Researcher: The target is deazaflavin-dependent nitroreductase from Actinomycetes, possibly a single domain of it: MIVHQVGAVTAIAASKAGQPELPGWYHNLRAHPDTTIEVGPDRREVHARIATDAERAALWPGFVAIFPAFDLYQRAIGTRPIPIVILEPR

The starting nanobody, numbered sequentially like the target, is: QVQLVESGGGVVQPGRSLRLSCAASGSTSGINFMGWYRQAPGKQRELVASILIGISLLNYADSVKGRFTISRDNSKNTMYLQMNSLKPEDTAVYYCYAEVIEIRDPFYPREYDYWGQGTQVTVSS

The predicted pose of the binder on its target:
């Protein structure tokens, strides 16, 4: 799982590799968006939301820089964008 | 490939506690997500609690929040569900679930879903 940090905000890409399905954890998080995470030694209370199209466009190059295969995954999936989930402090 | 084996189910009175275990074996290094789901007779399988590995993102169904706690022992590849203040409505078969990243083609890793066989929890007087 690939995590991209921007200040106090954590972003994660929701894919089952290049498969057409969304991962089970994405569906769970959509249903129950208030949760906790651990980033290194830090435990944080967060609210999950789906990045807007503009936010996704801004964040996507960072995910590909960390893991270039995301571009291959996106091509394999086709027109449905891989969602980026933003975990905001709450 | 991953095998999931649940244990710890049983018959208990309302208000009591149970602790379920899910032992993962096989190619466990790719486990990305684990969870507990349950299915009561005549109902659809529903999420109980889950953890996204790496950042320990926890999700709970509203019906179990404050009563159930999911945890993991990384050294044993074992996930637990502590079930306190059990109610008759918690009666179900509880299934362990995992999503596992496996690299069989370096250009095309895949994720696979694995389920345990289930363990019965019955809450009755």
């Amino acid at each position: 799982m690939i995590v991209h940090q921007v200040g106090a905000v954590t972003a994660i890409a929701a894919s089952k590799a290049g498969q057409p399905e969304l991962p089970g954890w994405y569906h769970n998080l959509r249903a129950h968006p208030d949760t906790t995470i651990e980033v290194g030694p830090d435990r944080r209370e967060v609210h999950a939301r789906i990045a807007t199209d503009a936010e996704r466009a801004a964040l996507w190059p960072g995910f590909v820089a960390i893991f270039p295969a995301f571009d291959l995954y996106q091509r394999a999936i086709g027109t449905r964008p891989i969602p980026i989930v933003i975990l905001e402090p709450r | 490939q991953v095998q999931l084996v649940e244990s710890g189910g049983g018959v208990v009175q309302p208000g009591r506690s149970l602790r379920l275990s899910c032992a993962a074996s096989g190619s466990t290094s790719g486990i990305n997500f684990m969870g507990w789901y349950r299915q009561a007779p005549g109902k659809q399988r529903e999420l109980v609690a889950s953890i996204l590995i790496g950042i320990s993102l926890l999700n709970y169904a509203d019906s179990v929040k404050g009563r159930f706690t999911i945890s993991r022992d990384n050294s044993k590849n074992t996930m637990y569900l502590q079930m306190n203040s059990l109610k008759p409505e918690d009666t179900a078969v509880y299934y362990c679930y995992a999503e596992v990243i496996e690299i069989r083609d370096p250009f095309y890793p895949r994720e696979y879903d694995y389920w345990g066989q289930g363990t019965q929890v019955t809450v009755s007087s």

Modeller: All structures and effects here are computed predictions and may not match real binding.

Researcher: Hypothetically, would F107Y in CDR3 make binding worse or better?

Modeller: Neither, by prediction. Both rings only graze target L72, so the added hydroxyl seems to have little to work with. The starting design remains the current lead.

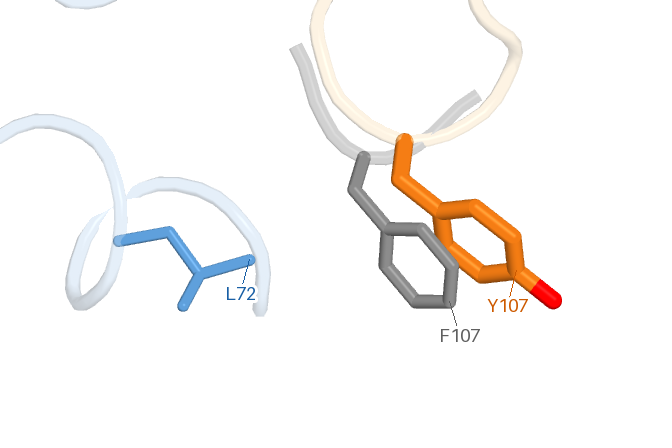
F107Y near target L72, with the old side chain gray, the new one orange and target residues blue. The close-ups each come from a single predicted structure, whose polar contacts are dashed; the text follows the consensus of the predictions, so the two can differ.

Researcher: What happens to binding with P109Y and E111R, both in CDR3?

Modeller: It likely falls sharply, and the candidate has no reliable docked position. In the current lead, P109 rests on target Y73, while E111 lies against target K16 and hydrogen-bonds through its backbone to target Q19. Arginine beside lysine could be repulsive, or losing proline could reshape the loop, but neither substitution is isolated.

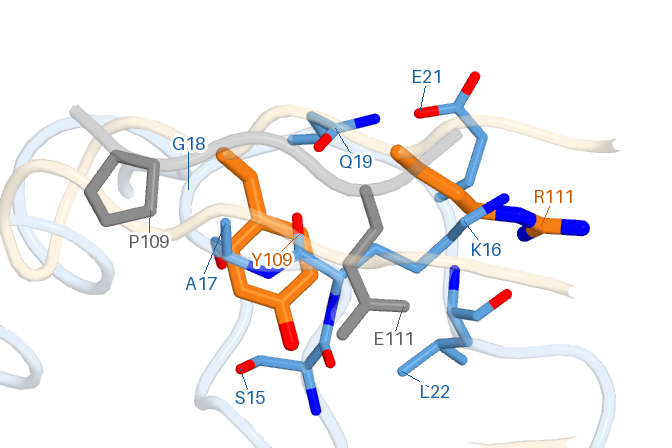
P109Y and E111R overlaid on the earlier design's pose, near target K16, A17 and Q19.

Researcher: How would you describe the impact of S50T in CDR2 with Y108R in CDR3?

Modeller: Negative, most likely. Binder S50 hydrogen-bonds to target N28, which threonine hardly reaches. Binder Y108 skims target A76, and arginine finds no lasting partner. Binder L47 also leaves target N28, and binder Y60 loses its backbone bond to target H32. Disturbance around N28 is a plausible cause, though either substitution could contribute.

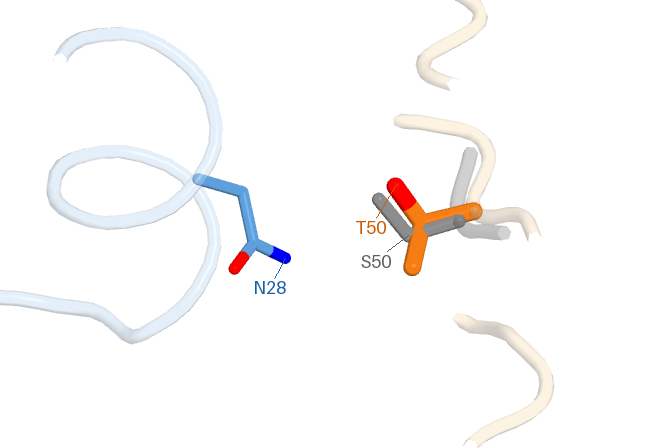
S50T beside target N28.

Researcher: Would F33Y in CDR1 weaken or strengthen binding?

Modeller: The prediction is stronger binding. Phenylalanine sits against G24 and W25 in a target helix. Tyrosine gives up G24, stays on W25 and adds a hydrogen bond to N28 in that helix. An aromatic ring with a polar tip appears to suit these neighbors, and this candidate becomes the current lead.

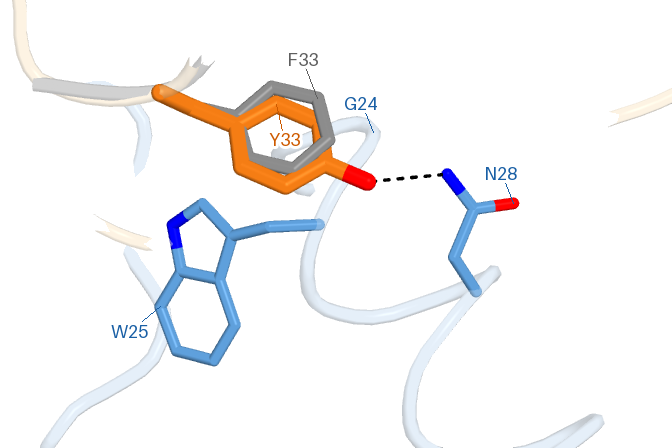
F33Y with target G24, W25 and N28.

Researcher: What happens with G54P in CDR2?

Modeller: Binding likely goes down. Glycine just brushes target E38, whereas proline meets target M1, and binder I55 gains contact with target V3. The added packing doesn't explain a loss. Perhaps the loop needs a backbone shape that glycine permits.

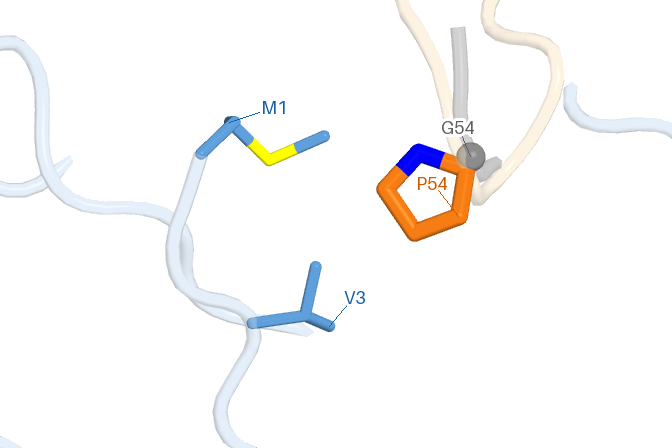
G54P near target M1 and V3.

Researcher: What is the impact of Y33F together with E111A?

Modeller: Probably negative. Binder position 33 returns to target G24 and W25 without its bond to N28, while alanine keeps glutamate's contacts with target K16 and Q19. Elsewhere, binder S50 and N59 pick up target N28. Binder E99 swaps its bond to target G24 for contact with K16, and binder R110 leaves target Q19. Undoing the helpful tyrosine could suffice, so alanine's share is unclear.

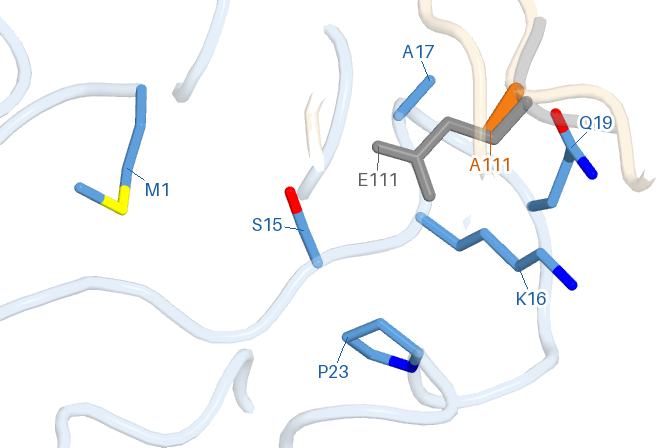
E111A near target K16, Q19 and P23.

Researcher: Hypothetically, is S56G in CDR2 better or worse for binding?

Modeller: Better, as modelled. Serine leans on E38 in a target strand, and glycine instead forms a backbone-to-backbone hydrogen bond with it, taking over from binder I55. Binder L58 gains packing on target E38, although binder Y60 loses its bond to target H32. Removing the side chain may let CDR2 settle along the strand. The current lead now carries F33Y and S56G.

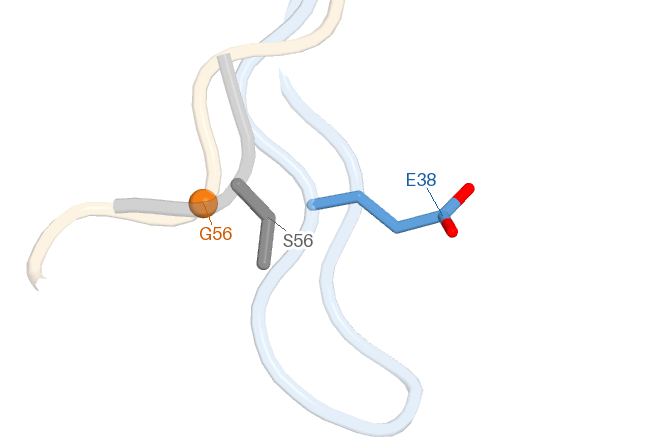
S56G beside target E38.

Researcher: What happens to binding in the P109I candidate?

Modeller: It likely stays put. Proline now only skirts target A17 and Y73. Isoleucine sits more fully on Y73, but that seems to add little, so the current lead keeps proline.

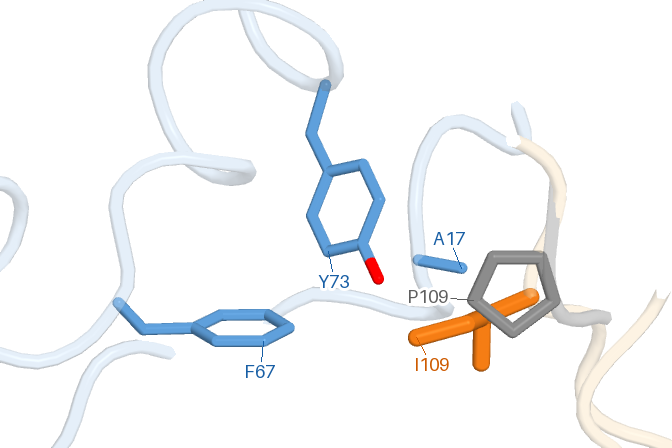
P109I with target A17, F67 and Y73.

Researcher: How would you describe the effect of Y33L?

Modeller: Negative, most likely. Leucine still touches target W25, but its side chain cannot hydrogen-bond to target N28 as tyrosine does. Binder L57 also loses target L87. Hydrophobic contact alone appears to be a poor replacement at position 33.

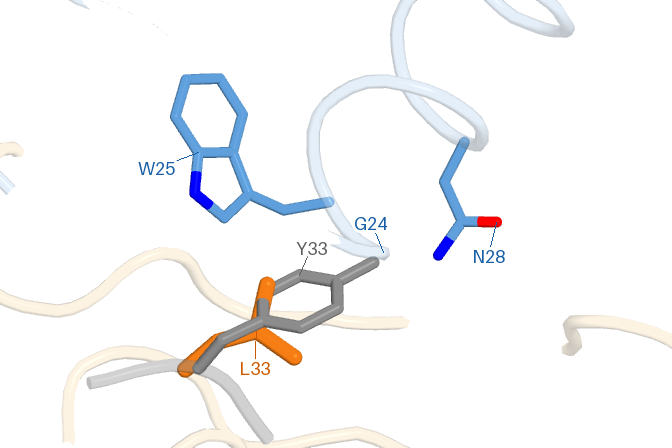
Y33L with target G24, W25 and N28.

Researcher: Would I55F in CDR2 help or hurt?

Modeller: It is predicted to hurt. Isoleucine lies against target I12, and phenylalanine extends to M1 and V3 as well, but binder L57 slips off target L87. The larger ring may gain its contacts by shifting the rest of CDR2.

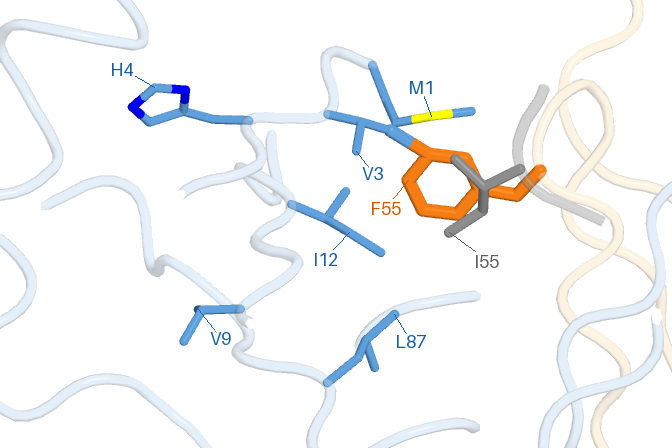
I55F among target M1, V3, I12 and L87.

Researcher: What happens with G54F and P109M together?

Modeller: Binding likely drops. Binder G54 has no consistent partner, while phenylalanine covers target M1 and V3. Methionine at 109 reaches target F67 in place of proline's faint contacts with A17 and Y73. These contacts don't account for the drop. As with G54P, losing glycine may be costly, but methionine could share responsibility.

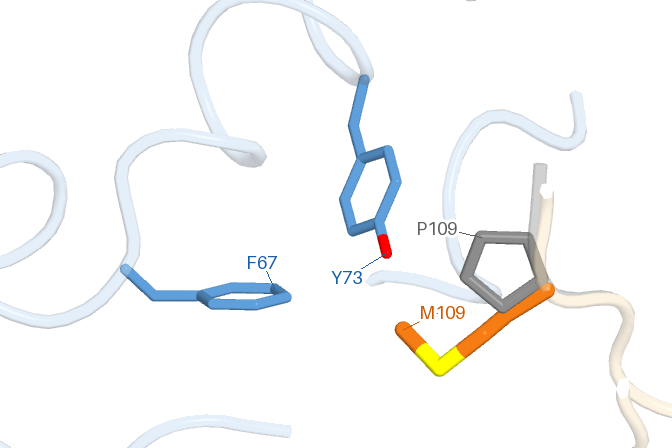
P109M near target F67 and Y73.

Researcher: What is the impact of N32Q in CDR1 with L52M in CDR2?

Modeller: Positive, most likely. Asparagine hardly reaches target M1 and W25, whereas the longer glutamine lies against M1 and hydrogen-bonds to its backbone. Leucine touches target W25, and the flexible methionine spans M1, I12 and W25. Extra reach plausibly helps at both positions, though the credit cannot be divided. Both join the current lead.

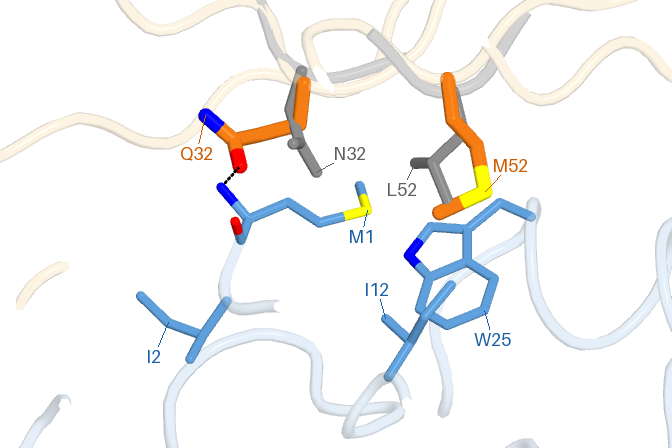
N32Q and L52M with target M1, I12 and W25.

Researcher: On this background, would P109I make binding worse or better?

Modeller: Neither, according to the prediction. Isoleucine, like proline, only brushes target A17 and Y73. Again the swap seems to matter little, and proline stays.

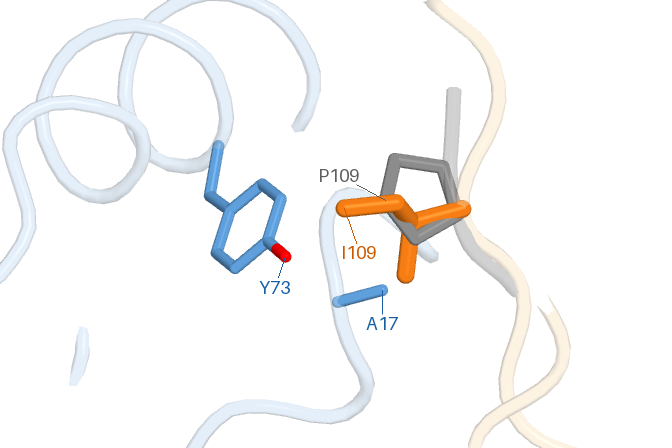
P109I near target A17 and Y73.

Researcher: What happens to binding with Y33F and M52L?

Modeller: It likely goes down a long way. Phenylalanine keeps target W25 but loses the bond to N28, and leucine keeps target M1 and W25 but loses I12. Binder L57 comes off target I37, and binder E99 loses both its packing on target G24 and its bond to the W25 backbone. Together, the reversions seem to loosen all three CDRs.

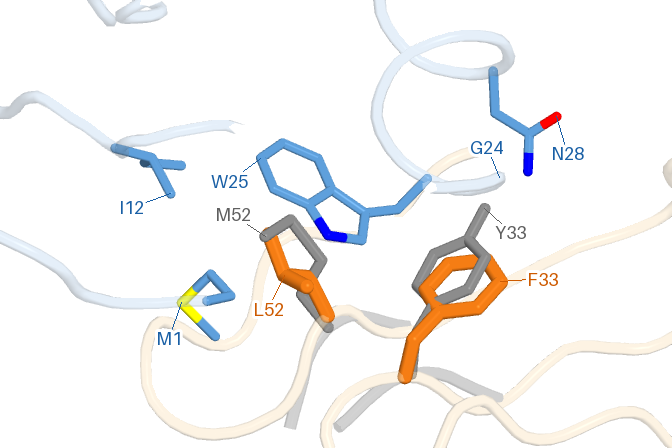
Y33F and M52L with target M1, I12, G24, W25 and N28.

Researcher: How would you describe the impact of Y33T with L57F in CDR2?

Modeller: Strongly negative, most likely, with no dependable binding arrangement. Threonine removes the ring that links target W25 and N28. Binder L57 nestles among target L29, T35, I37 and L87, where phenylalanine may be too bulky. Either substitution, or both, could be responsible.

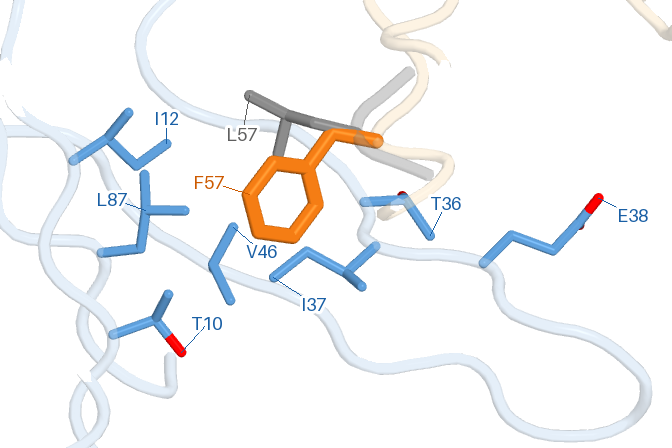
L57F overlaid on the earlier design's pose, near target T36, I37 and L87.

Researcher: Hypothetically, would E111Y improve or weaken binding?

Modeller: It is expected to make little difference. Tyrosine keeps the contact with target K16 and the backbone bond to Q19, and adds P23. Binder P109 settles on target Y73, while binder R110 leaves target Q19. The negative charge at 111 appears dispensable, and the current lead stands.

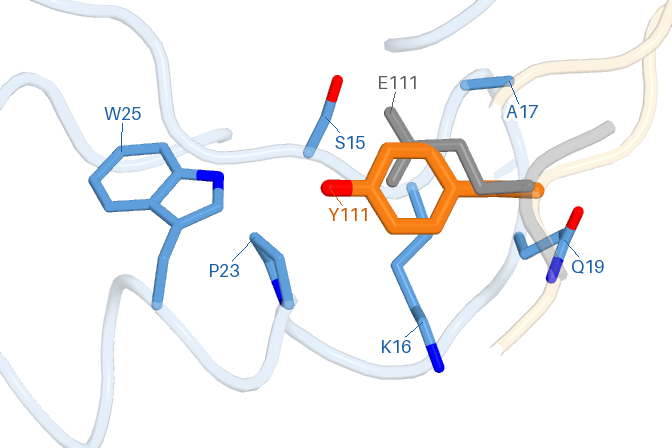
E111Y near target K16, Q19 and P23.

Researcher: Which design is best overall?

Modeller: The one carrying N32Q, F33Y, L52M and S56G. It is predicted to bind far better than the start, with a confidently modelled interface: QVQLVESGGGVVQPGRSLRLSCAASGSTSGIQYMGWYRQAPGKQRELVASIMIGIGLLNYADSVKGRFTISRDNSKNTMYLQMNSLKPEDTAVYYCYAEVIEIRDPFYPREYDYWGQGTQVTVSS

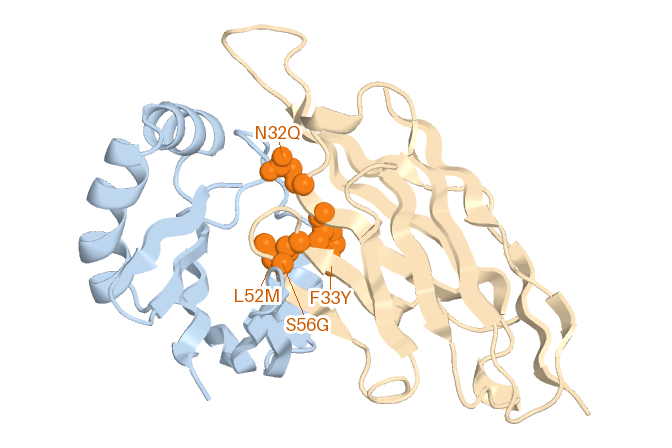
The whole final complex, with the target pale blue, the binder pale orange and side chains that differ from the start as orange spheres.

Researcher: What does this target want from a binder?

Modeller: At the target helix, the predictions favor tyrosine at binder position 33, resting on W25 and bonding to N28. Binder Y37 and L47 also engage N28, and binder E99 bonds to the backbone of target G24 and W25.

Along the target's T35 to E38 strand, they favor backbone pairing through binder G56 and L58, with binder N59 bonding to target T35 and H32. Aliphatic side chains suit the nearby hydrophobic surface: binder I55 on target V3, I12 and I37, and binder L57 reaching target L29 and L87. Binder Q32 and M52 are favored as a pair around target M1.

In CDR3, binder D113 forms a salt bridge with target K16, though its importance is untested. Binder positions 107, 109 and 111 tolerate the single substitutions tried, without predicted gain.

The predictions argue against replacing binder Y33 or G54, or putting phenylalanine at 55. They also disfavor S50T with Y108R, P109Y with E111R, and Y33T with L57F, without separating the partners. They favor side chains that reach a suitable partner while leaving CDR2 seated, since extra contact alone often brings no predicted benefit.